The surface covered by this binder was mostly beta sheet, with an exposed strand edge, a hydrophobic patch beside a short helix, and a more polar stretch beyond. It belonged to a MORN repeat protein from Flavobacteriaceae. Every structure and binding effect described here was inferred by computation, and none was observed experimentally.

The target sequence was: MKKLILLLIILTSCKSNSQDIKEIKYSDLDIIISKDSAMVFSVNNKLLNGKYKFIYEGSTHYALGKFVDGRGEGKSEYYIDGMLKGTNELQNGLQNDLSIIYDKTGEVKWKIEMVNGKKHGLCWTKDVGEEYYIMDKKVTKEEFEDYEQNKKRQ

The starting design, a 92-residue minibinder, was: MLDEIRISLKELPDALAAGIVYGFPDAARKARKALESLAAGDEDELDRFLEDFFDRYGDEDFFDFGGESRDEFKEAMKDFLKDSIREQLAEQ

In silico complex, binder last:
């Protein structure tokens, strides 16, 4: 009897964690652009917390995101017709790590390396090719490699 | 002048609201600079921001413009942002 009750608690906990995605319309959002240039999202004066699916009513168009006190956290994804069109990685409401845009064939159109909301590293676009940045400053590939090599010198 | 920039998407067509929600997290620092410049009476930074934003996101294979052209959608977004800043300044 006690083993069965414990098993039921575990199963219900797992189900609860997988079911907490809230659906809201884009037009229900309020946005604040903070002094640190992060977007802070709210609905009815309440900051978003948890996982959300933003919808455009009557469309196949939606986004998925996670929020902590209105600030995007972790991976966000954008979809049309069930096809992934873009992703972001967010930390405390700022882009951090990789931002990717896909074309209609599902191939990468734009890939941007980011650190705390600033371009840092490779910025690749299908039509332009490779560009390199150090904290939003466009640099040559060699300048970027020298910068990264100096960081590795312990 | 502005410590924070407030944008209410209420009453906005969902297509335009979606464009703002998707684009501004990726470029929020530039968006803030553009809106601060607009509040100071200078539209040049906003024009540059919107041009760069639509170069990155403005294809119909990424956005659903709701039957409008890219240029119509861009102008609607510009007009909305200008109205939002005017309202926020007028509330002082």
């Amino acid at each position: 009897m006690k083993k069965l009750i414990l098993l039921l608690i575990i199963l219900t906990s797992c189900k609860s964690n997988s079911q907490d995605i809230k659906e809201i319309k884009y037009s229900d959002l309020d946005i604040i652009i903070s002094k640190d240039s992060a977007m802070v999202f709210s609905v009815n004066n309440k900051l978003l917390n948890g996982k959300y699916k933003f919808i455009y009513e009557g469309s196949t168009h939606y986004a998925l995101g996670k929020f902590v006190d209105g600030r995007g956290e972790g991976k966000s994804e954008y979809y049309i017709d069930g096809m992934l069109k873009g992703t972001n990685e967010l930390q405390n409401g700022l882009q951090n790590d990789l931002s990717i845009i896909y074309d209609k064939t599902g191939e990468v159109k734009w890939k941007i390396e980011m650190v705390n909301g600033k371009k840092h590293g490779l910025c690749w676009t299908k039509d332009v090719g490779e560009e390199y940045y150090i904290m939003d400053k466009k640099v040559t590939k060699e300048e970027f490699e020298d910068y990264e090599q100096n960081k590795k010198r312990q | 002048m502005l410590d924070e920039i407030r944008i209410s998407l209420k009453e906005l067509p969902d297509a335009l609201a979606a464009g703002i929600v998707y684009g501004f997290p990726d470029a929020a620092r530039k968006a803030r600079k553009a809106l601060e410049s607009l509040a100071a009476g200078d539209e040049d930074e906003l024009d540059r921001f919107l041009e760069d934003f639509f170069d990155r996101y403005g294809d119909e294979d990424f956005f659903d413009f709701g039957g409008e052209s890219r240029d119509e959608f861009k102008e609607a977004m510009k007009d909305f942002l200008k109205d939002s800043i005017r309202e926020q300044l007028a509330e002082q």

The binder's short strand paired with the target's edge at Ile31 and Ile33, while its first helix lay across target Tyr26, Met39 and Phe41. Each candidate was built on, and compared with, the best design so far, which I call the template.

The opening candidate combined p.Ile7Trp and p.Ala17Arg, and was predicted to perform far worse than the template. Binder Ile7, in the strand, had made a backbone hydrogen bond with target Ile31, and Ala17, in the first helix, had rested against target Tyr26 and Ser27. The variant could not be placed reliably on the target. Either larger side chain may have crowded the interface.

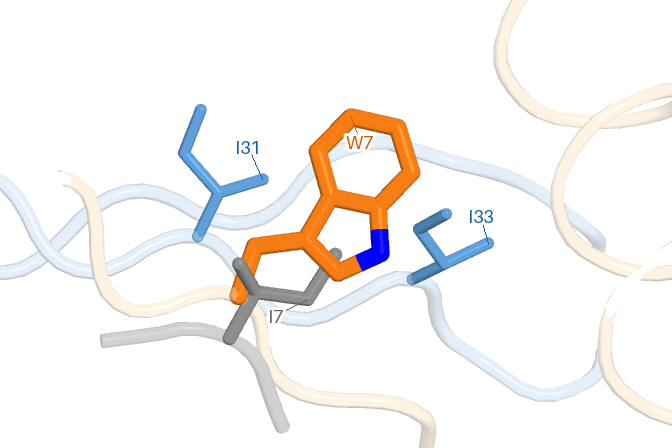
The p.Ile7Trp site with target Ile31 and Ile33, showing the old side chain in gray, the new one in orange and target residues in blue. Dashes in these pictures mark polar contacts in a single prediction; the discussion ignores those that don't recur across predictions.

With p.Ile5Asp and p.Ser8Ala, the candidate looked like a far worse binder in the model. Both positions lay in the strand, where Ile5 had paired with the backbone of target Ile33 and Ser8 had hydrogen-bonded to target Asp30. Again, no trustworthy arrangement emerged. Aspartate is a poor strand former and alanine lacks serine's hydroxyl, so either could have loosened this edge.

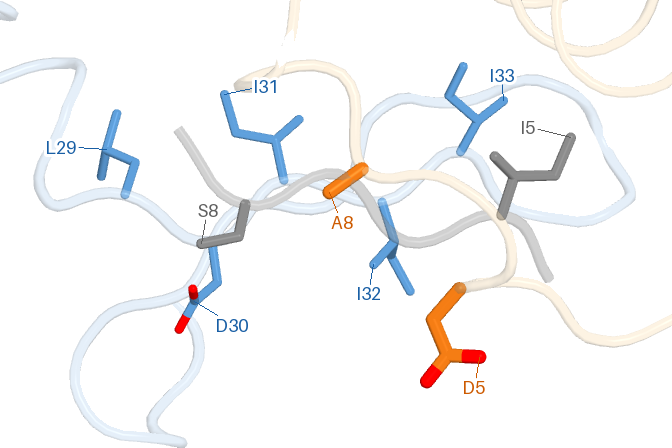
The p.Ile5Asp and p.Ser8Ala sites beside target Leu29 through Ile33.

Under p.Ser8His, p.Ala17His, p.Arg29Glu and p.Asp59Glu, the predicted interaction suffered badly. Binder His8 kept the bond to target Asp30, while His17 touched target Tyr26 and Tyr56 instead of Tyr26 and Ser27. In the second helix, Glu29 traded arginine's salt bridge with target Asp136 for one with Lys118, leaving like charges close together at Asp136. Loop position 59 made no lasting contact either way. Repulsion and a disturbed first helix were both plausible causes.

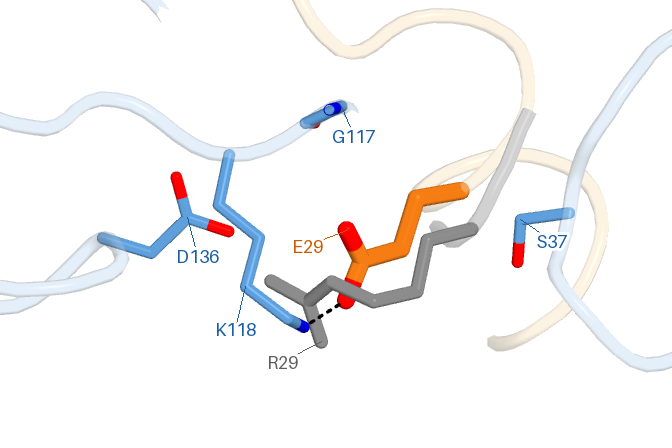
The p.Arg29Glu site with target Ser37, Lys118 and Asp136.

The set p.Arg6Ala, p.Ile7Val, p.Tyr22Ser and p.Tyr57Ala underperformed the template by a wide computed margin. Strand position 6 remained peripheral, but Val7 lost the backbone bond to target Ile31, and neighboring strand bonds disappeared too. In the first helix, Ser22 still touched target Tyr78 and gained a backbone bond to Asn88, but gave up tyrosine's contacts with Tyr26, Tyr62 and Ala63. In the third helix, Ala57 no longer reached target Ile101. Shrinking these side chains together probably removed too much support.

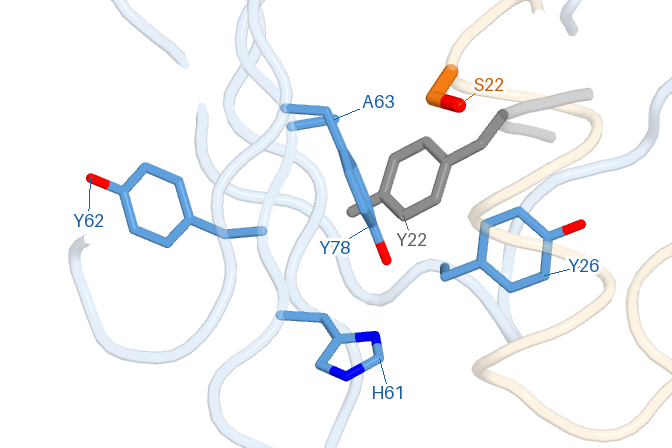
The p.Tyr22Ser site with target Tyr26, Tyr62, Ala63 and Tyr78.

On its own, p.Pro25Ser was predicted to be favorable for binding, and it entered the template. Proline, late in the first helix, had packed against target Met39, whereas serine only grazed Met39, Phe41, Asn88 and Gln95. Binder Phe24 meanwhile gained contact with target Ile33. Serine's own contacts hardly explained the gain, though restoring a backbone NH may have let the helix settle better.

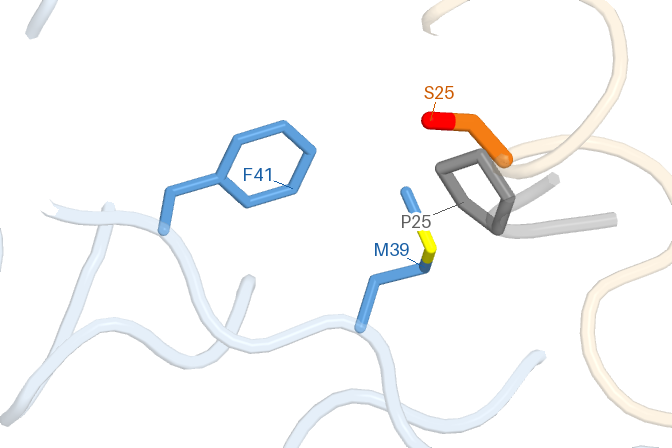
The p.Pro25Ser site with target Met39 and Phe41.

The candidate carrying p.Phe24Leu and p.Asp26Arg performed better than the template in the prediction, and both substitutions were carried forward. Binder Leu24 kept target Met39 but let go of Ile33. Further along the first helix, Asp26 had offered just a backbone bond to target Gln95. Arginine hydrogen-bonded to Asn88, Ser99 and the backbone of Thr87, and lay against Ile101. Its reach and hydrogen-bond donors seemed suited to this polar stretch, although its effect was not separated from leucine's.

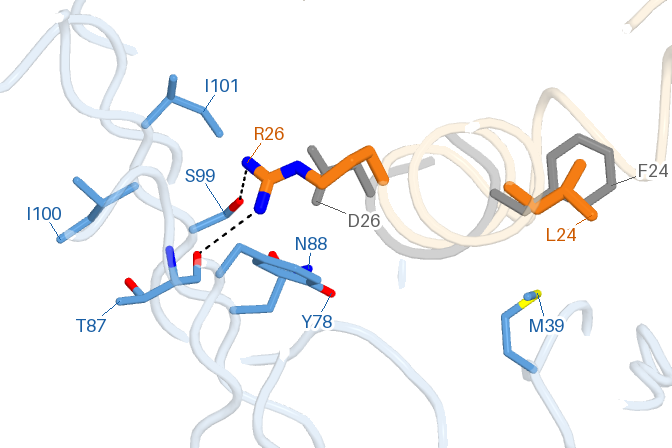
The p.Asp26Arg and p.Phe24Leu sites with target Met39, Thr87, Asn88, Ser99 and Ile101.

Pairing p.Arg6Ile with p.Arg32Trp gave what looked, by computation, like a worse binder. Strand position 6 only brushed the target with either residue. In the second helix, Arg32 had hydrogen-bonded to the backbone of target Ile33 and Ser34. Tryptophan still packed there, but lost those bonds and the contact with Ser37, suggesting that bulk could not replace arginine's polar tip.

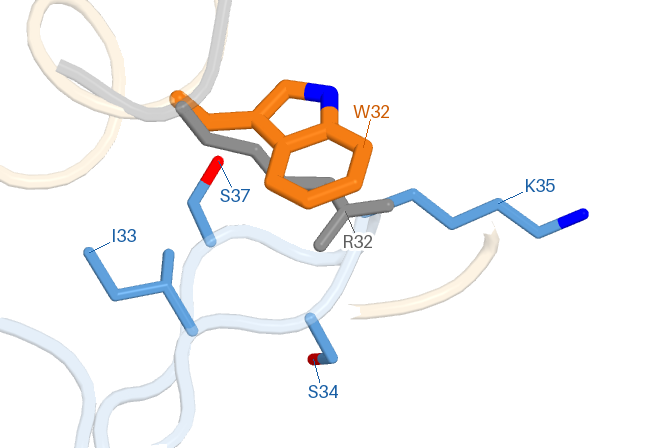
The p.Arg32Trp site with target Ile33, Ser34, Lys35 and Ser37.

With p.Phe62Asn, the predicted interaction was essentially unaffected, and the template stood. This binder loop residue had skimmed target His61 and Ile80, and asparagine made similarly faint contacts, including with Ile80, Lys85 and Lys109. The aromatic ring apparently contributed little.

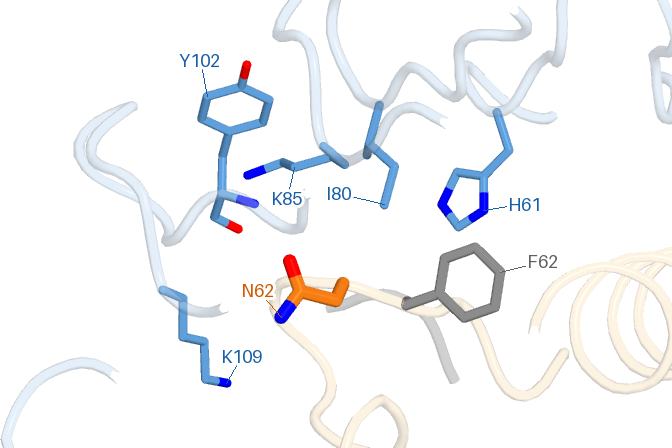
The p.Phe62Asn site with target His61, Ile80, Lys85 and Lys109.

The single substitution p.Ile7Leu roughly matched the template in computed standing and was not adopted at this point. Both residues made the same backbone bond to target Ile31. Strand pairing runs through the main chain, which probably explained why a hydrophobic side chain of equal size served as well.

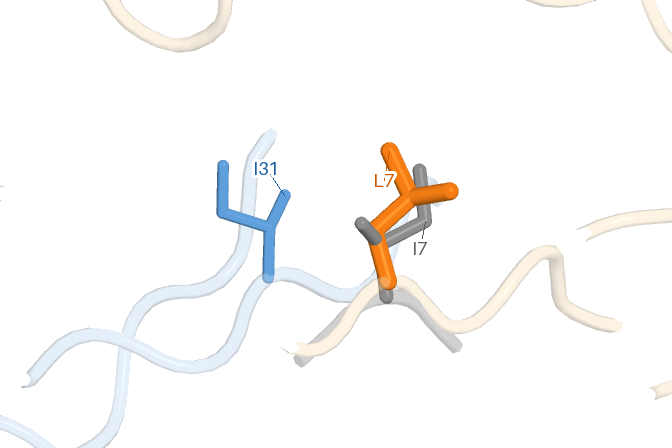
The p.Ile7Leu site beside target Ile31.

Together, p.Ser25Pro and p.Phe62Asp were predicted to be unfavorable for binding. Binder Pro25 packed against target Met39 again, and Asp62 replaced faint loop contacts with a salt bridge to target Lys109, while binder Asp14 lost a bond to the backbone of target Glu57. The result fitted the earlier preference for serine, although aspartate may have shared responsibility. A new salt bridge did not guarantee a better design.

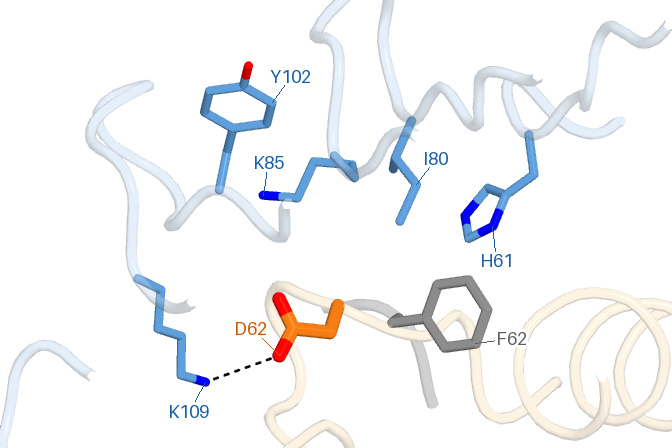
The p.Phe62Asp site with target His61, Ile80 and Lys109.

The combination of p.Asp3Glu, p.Ile5Val, p.Ile7Leu and p.Ala28Pro was modelled as performing better against the target, and became the template. In the binder's opening loop, Glu3 lost a backbone bond to target Lys35. Val5 kept its strand pairing with target Ile33 and added packing there, while Leu7 stayed paired with Ile31. Pro28 touched target Met39, as alanine had. Valine suits strands, and proline can stabilize the start of a helix, here the second, but neither was tested alone.

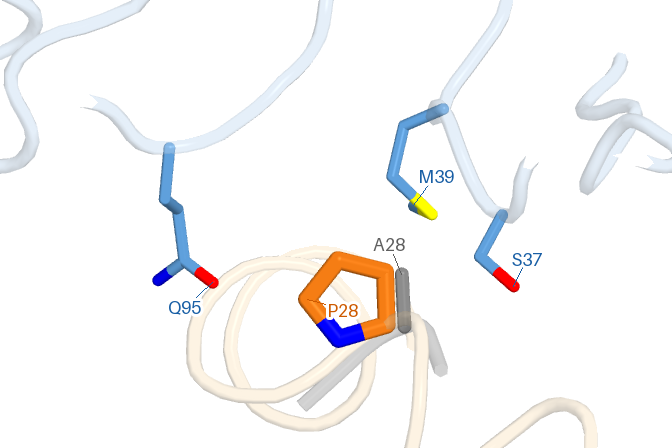
The p.Ala28Pro site with target Ser37, Met39 and Gln95.

With p.Leu9Tyr and p.Ala18Tyr, the model suggested a far worse binder. Just past the strand, binder Tyr9 kept the backbone bond to target Leu29 but lost leucine's packing against it. In the first helix, Tyr18 retained target Tyr26 but exchanged Tyr56 for His61. Binder Val5 also lost its packing on target Ile33. The rings may have been too large for these close-fitting sites.

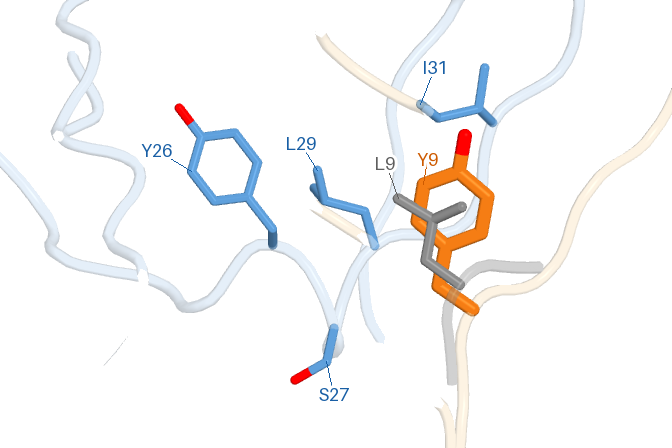
The p.Leu9Tyr site with target Tyr26, Ser27, Leu29 and Ile31.

After p.Glu11His and p.Glu60Lys, the computed interaction was about the same, so neither was kept. Both sat in binder loops. Position 11 only grazed target Ser27, and position 60 had no stable target contact, before or after. That remoteness probably explained why even a charge reversal was tolerated.

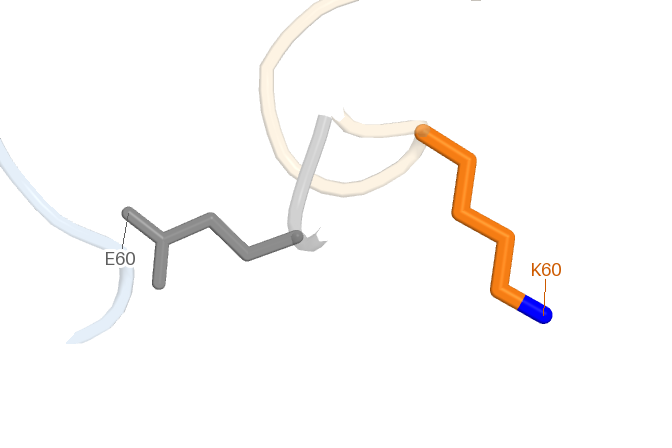
The p.Glu60Lys site, with the old binder overlaid on the new pose and no target residue near enough to draw.

The set p.Val5Trp, p.Lys10Leu, p.Arg26Leu and p.Arg32Tyr fell far below the template in the prediction. Binder Trp5 preserved the pairing and packing with target Ile33, and Leu10, in a loop, gained a backbone bond to target Ser27. However, Leu26 lost arginine's hydrogen bonds around target Thr87, Gln95, Ser99 and Ile100, and Tyr32 packed without bonding to Ile33 or Ser34. The salt bridge from binder Arg29 to target Asp136 vanished too. Added hydrophobic surface apparently could not make up for those polar contacts.

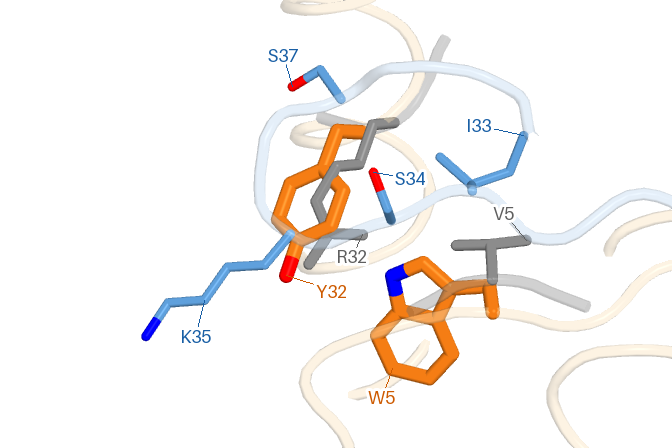
The p.Arg32Tyr and p.Val5Trp sites with target Ile33, Ser34, Lys35 and Ser37.

Taken together, p.Leu7Ile, p.Lys10Ile, p.Arg26Gly and p.Arg56Lys were predicted to be unfavorable for binding. Binder Ile7 kept the strand bond, and Ile10, like lysine, made only glancing contacts. Gly26 abandoned arginine's bonding network and its packing on target Ile101. In the third helix, Lys56 stayed against target Trp110 but lost a backbone bond to Lys109. Removing Arg26 was a likely contributor, though it was not isolated.

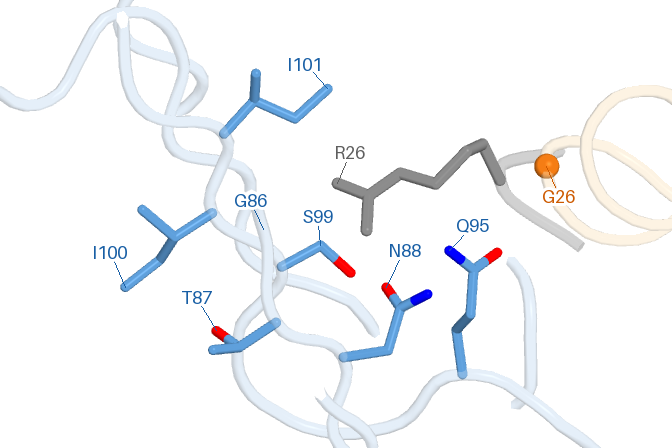
The p.Arg26Gly site with target Thr87, Gln95, Ser99, Ile100 and Ile101.

The best design overall therefore carried p.Asp3Glu, p.Ile5Val, p.Ile7Leu, p.Phe24Leu, p.Pro25Ser, p.Asp26Arg and p.Ala28Pro. It was predicted to bind far better than the starting design, with a confidently modelled interface.

Its sequence was: MLEEVRLSLKELPDALAAGIVYGLSRAPRKARKALESLAAGDEDELDRFLEDFFDRYGDEDFFDFGGESRDEFKEAMKDFLKDSIREQLAEQ

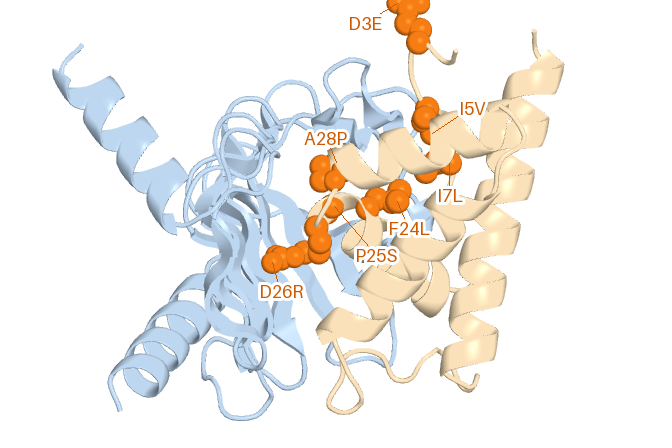
The whole final complex, with the target in pale blue, the binder in pale orange and side chains that differ from the start as orange spheres.

So what did this target want? Along its Leu29 to Ile33 edge, the predictions favored intact strand pairing, with aliphatic residues at binder positions 5, 7 and 9 and serine at 8 bonding to target Asp30. Against target Tyr26 and Tyr56, they favored keeping the small alanines at binder 17 and 18, with Val21 and Tyr22 covering target Phe41 and Tyr78. Near target Met39, serine was preferred to proline at binder 25, flanked in the best design by Leu24 and Pro28.

The favored designs also used arginines: binder 26 for the polar stretch around target Thr87 and Ser99, 29 for Asp136, and 32 for the backbone of Ile33 and Ser34. Binder loop positions 11, 60 and 62 tolerated some change. With the caveat that most substitutions were tested in groups, the predictions argued against aspartate in the strand, bulky residues at binder 7, 9, 17 or 18, and trading those arginines for side chains unable to make their polar contacts.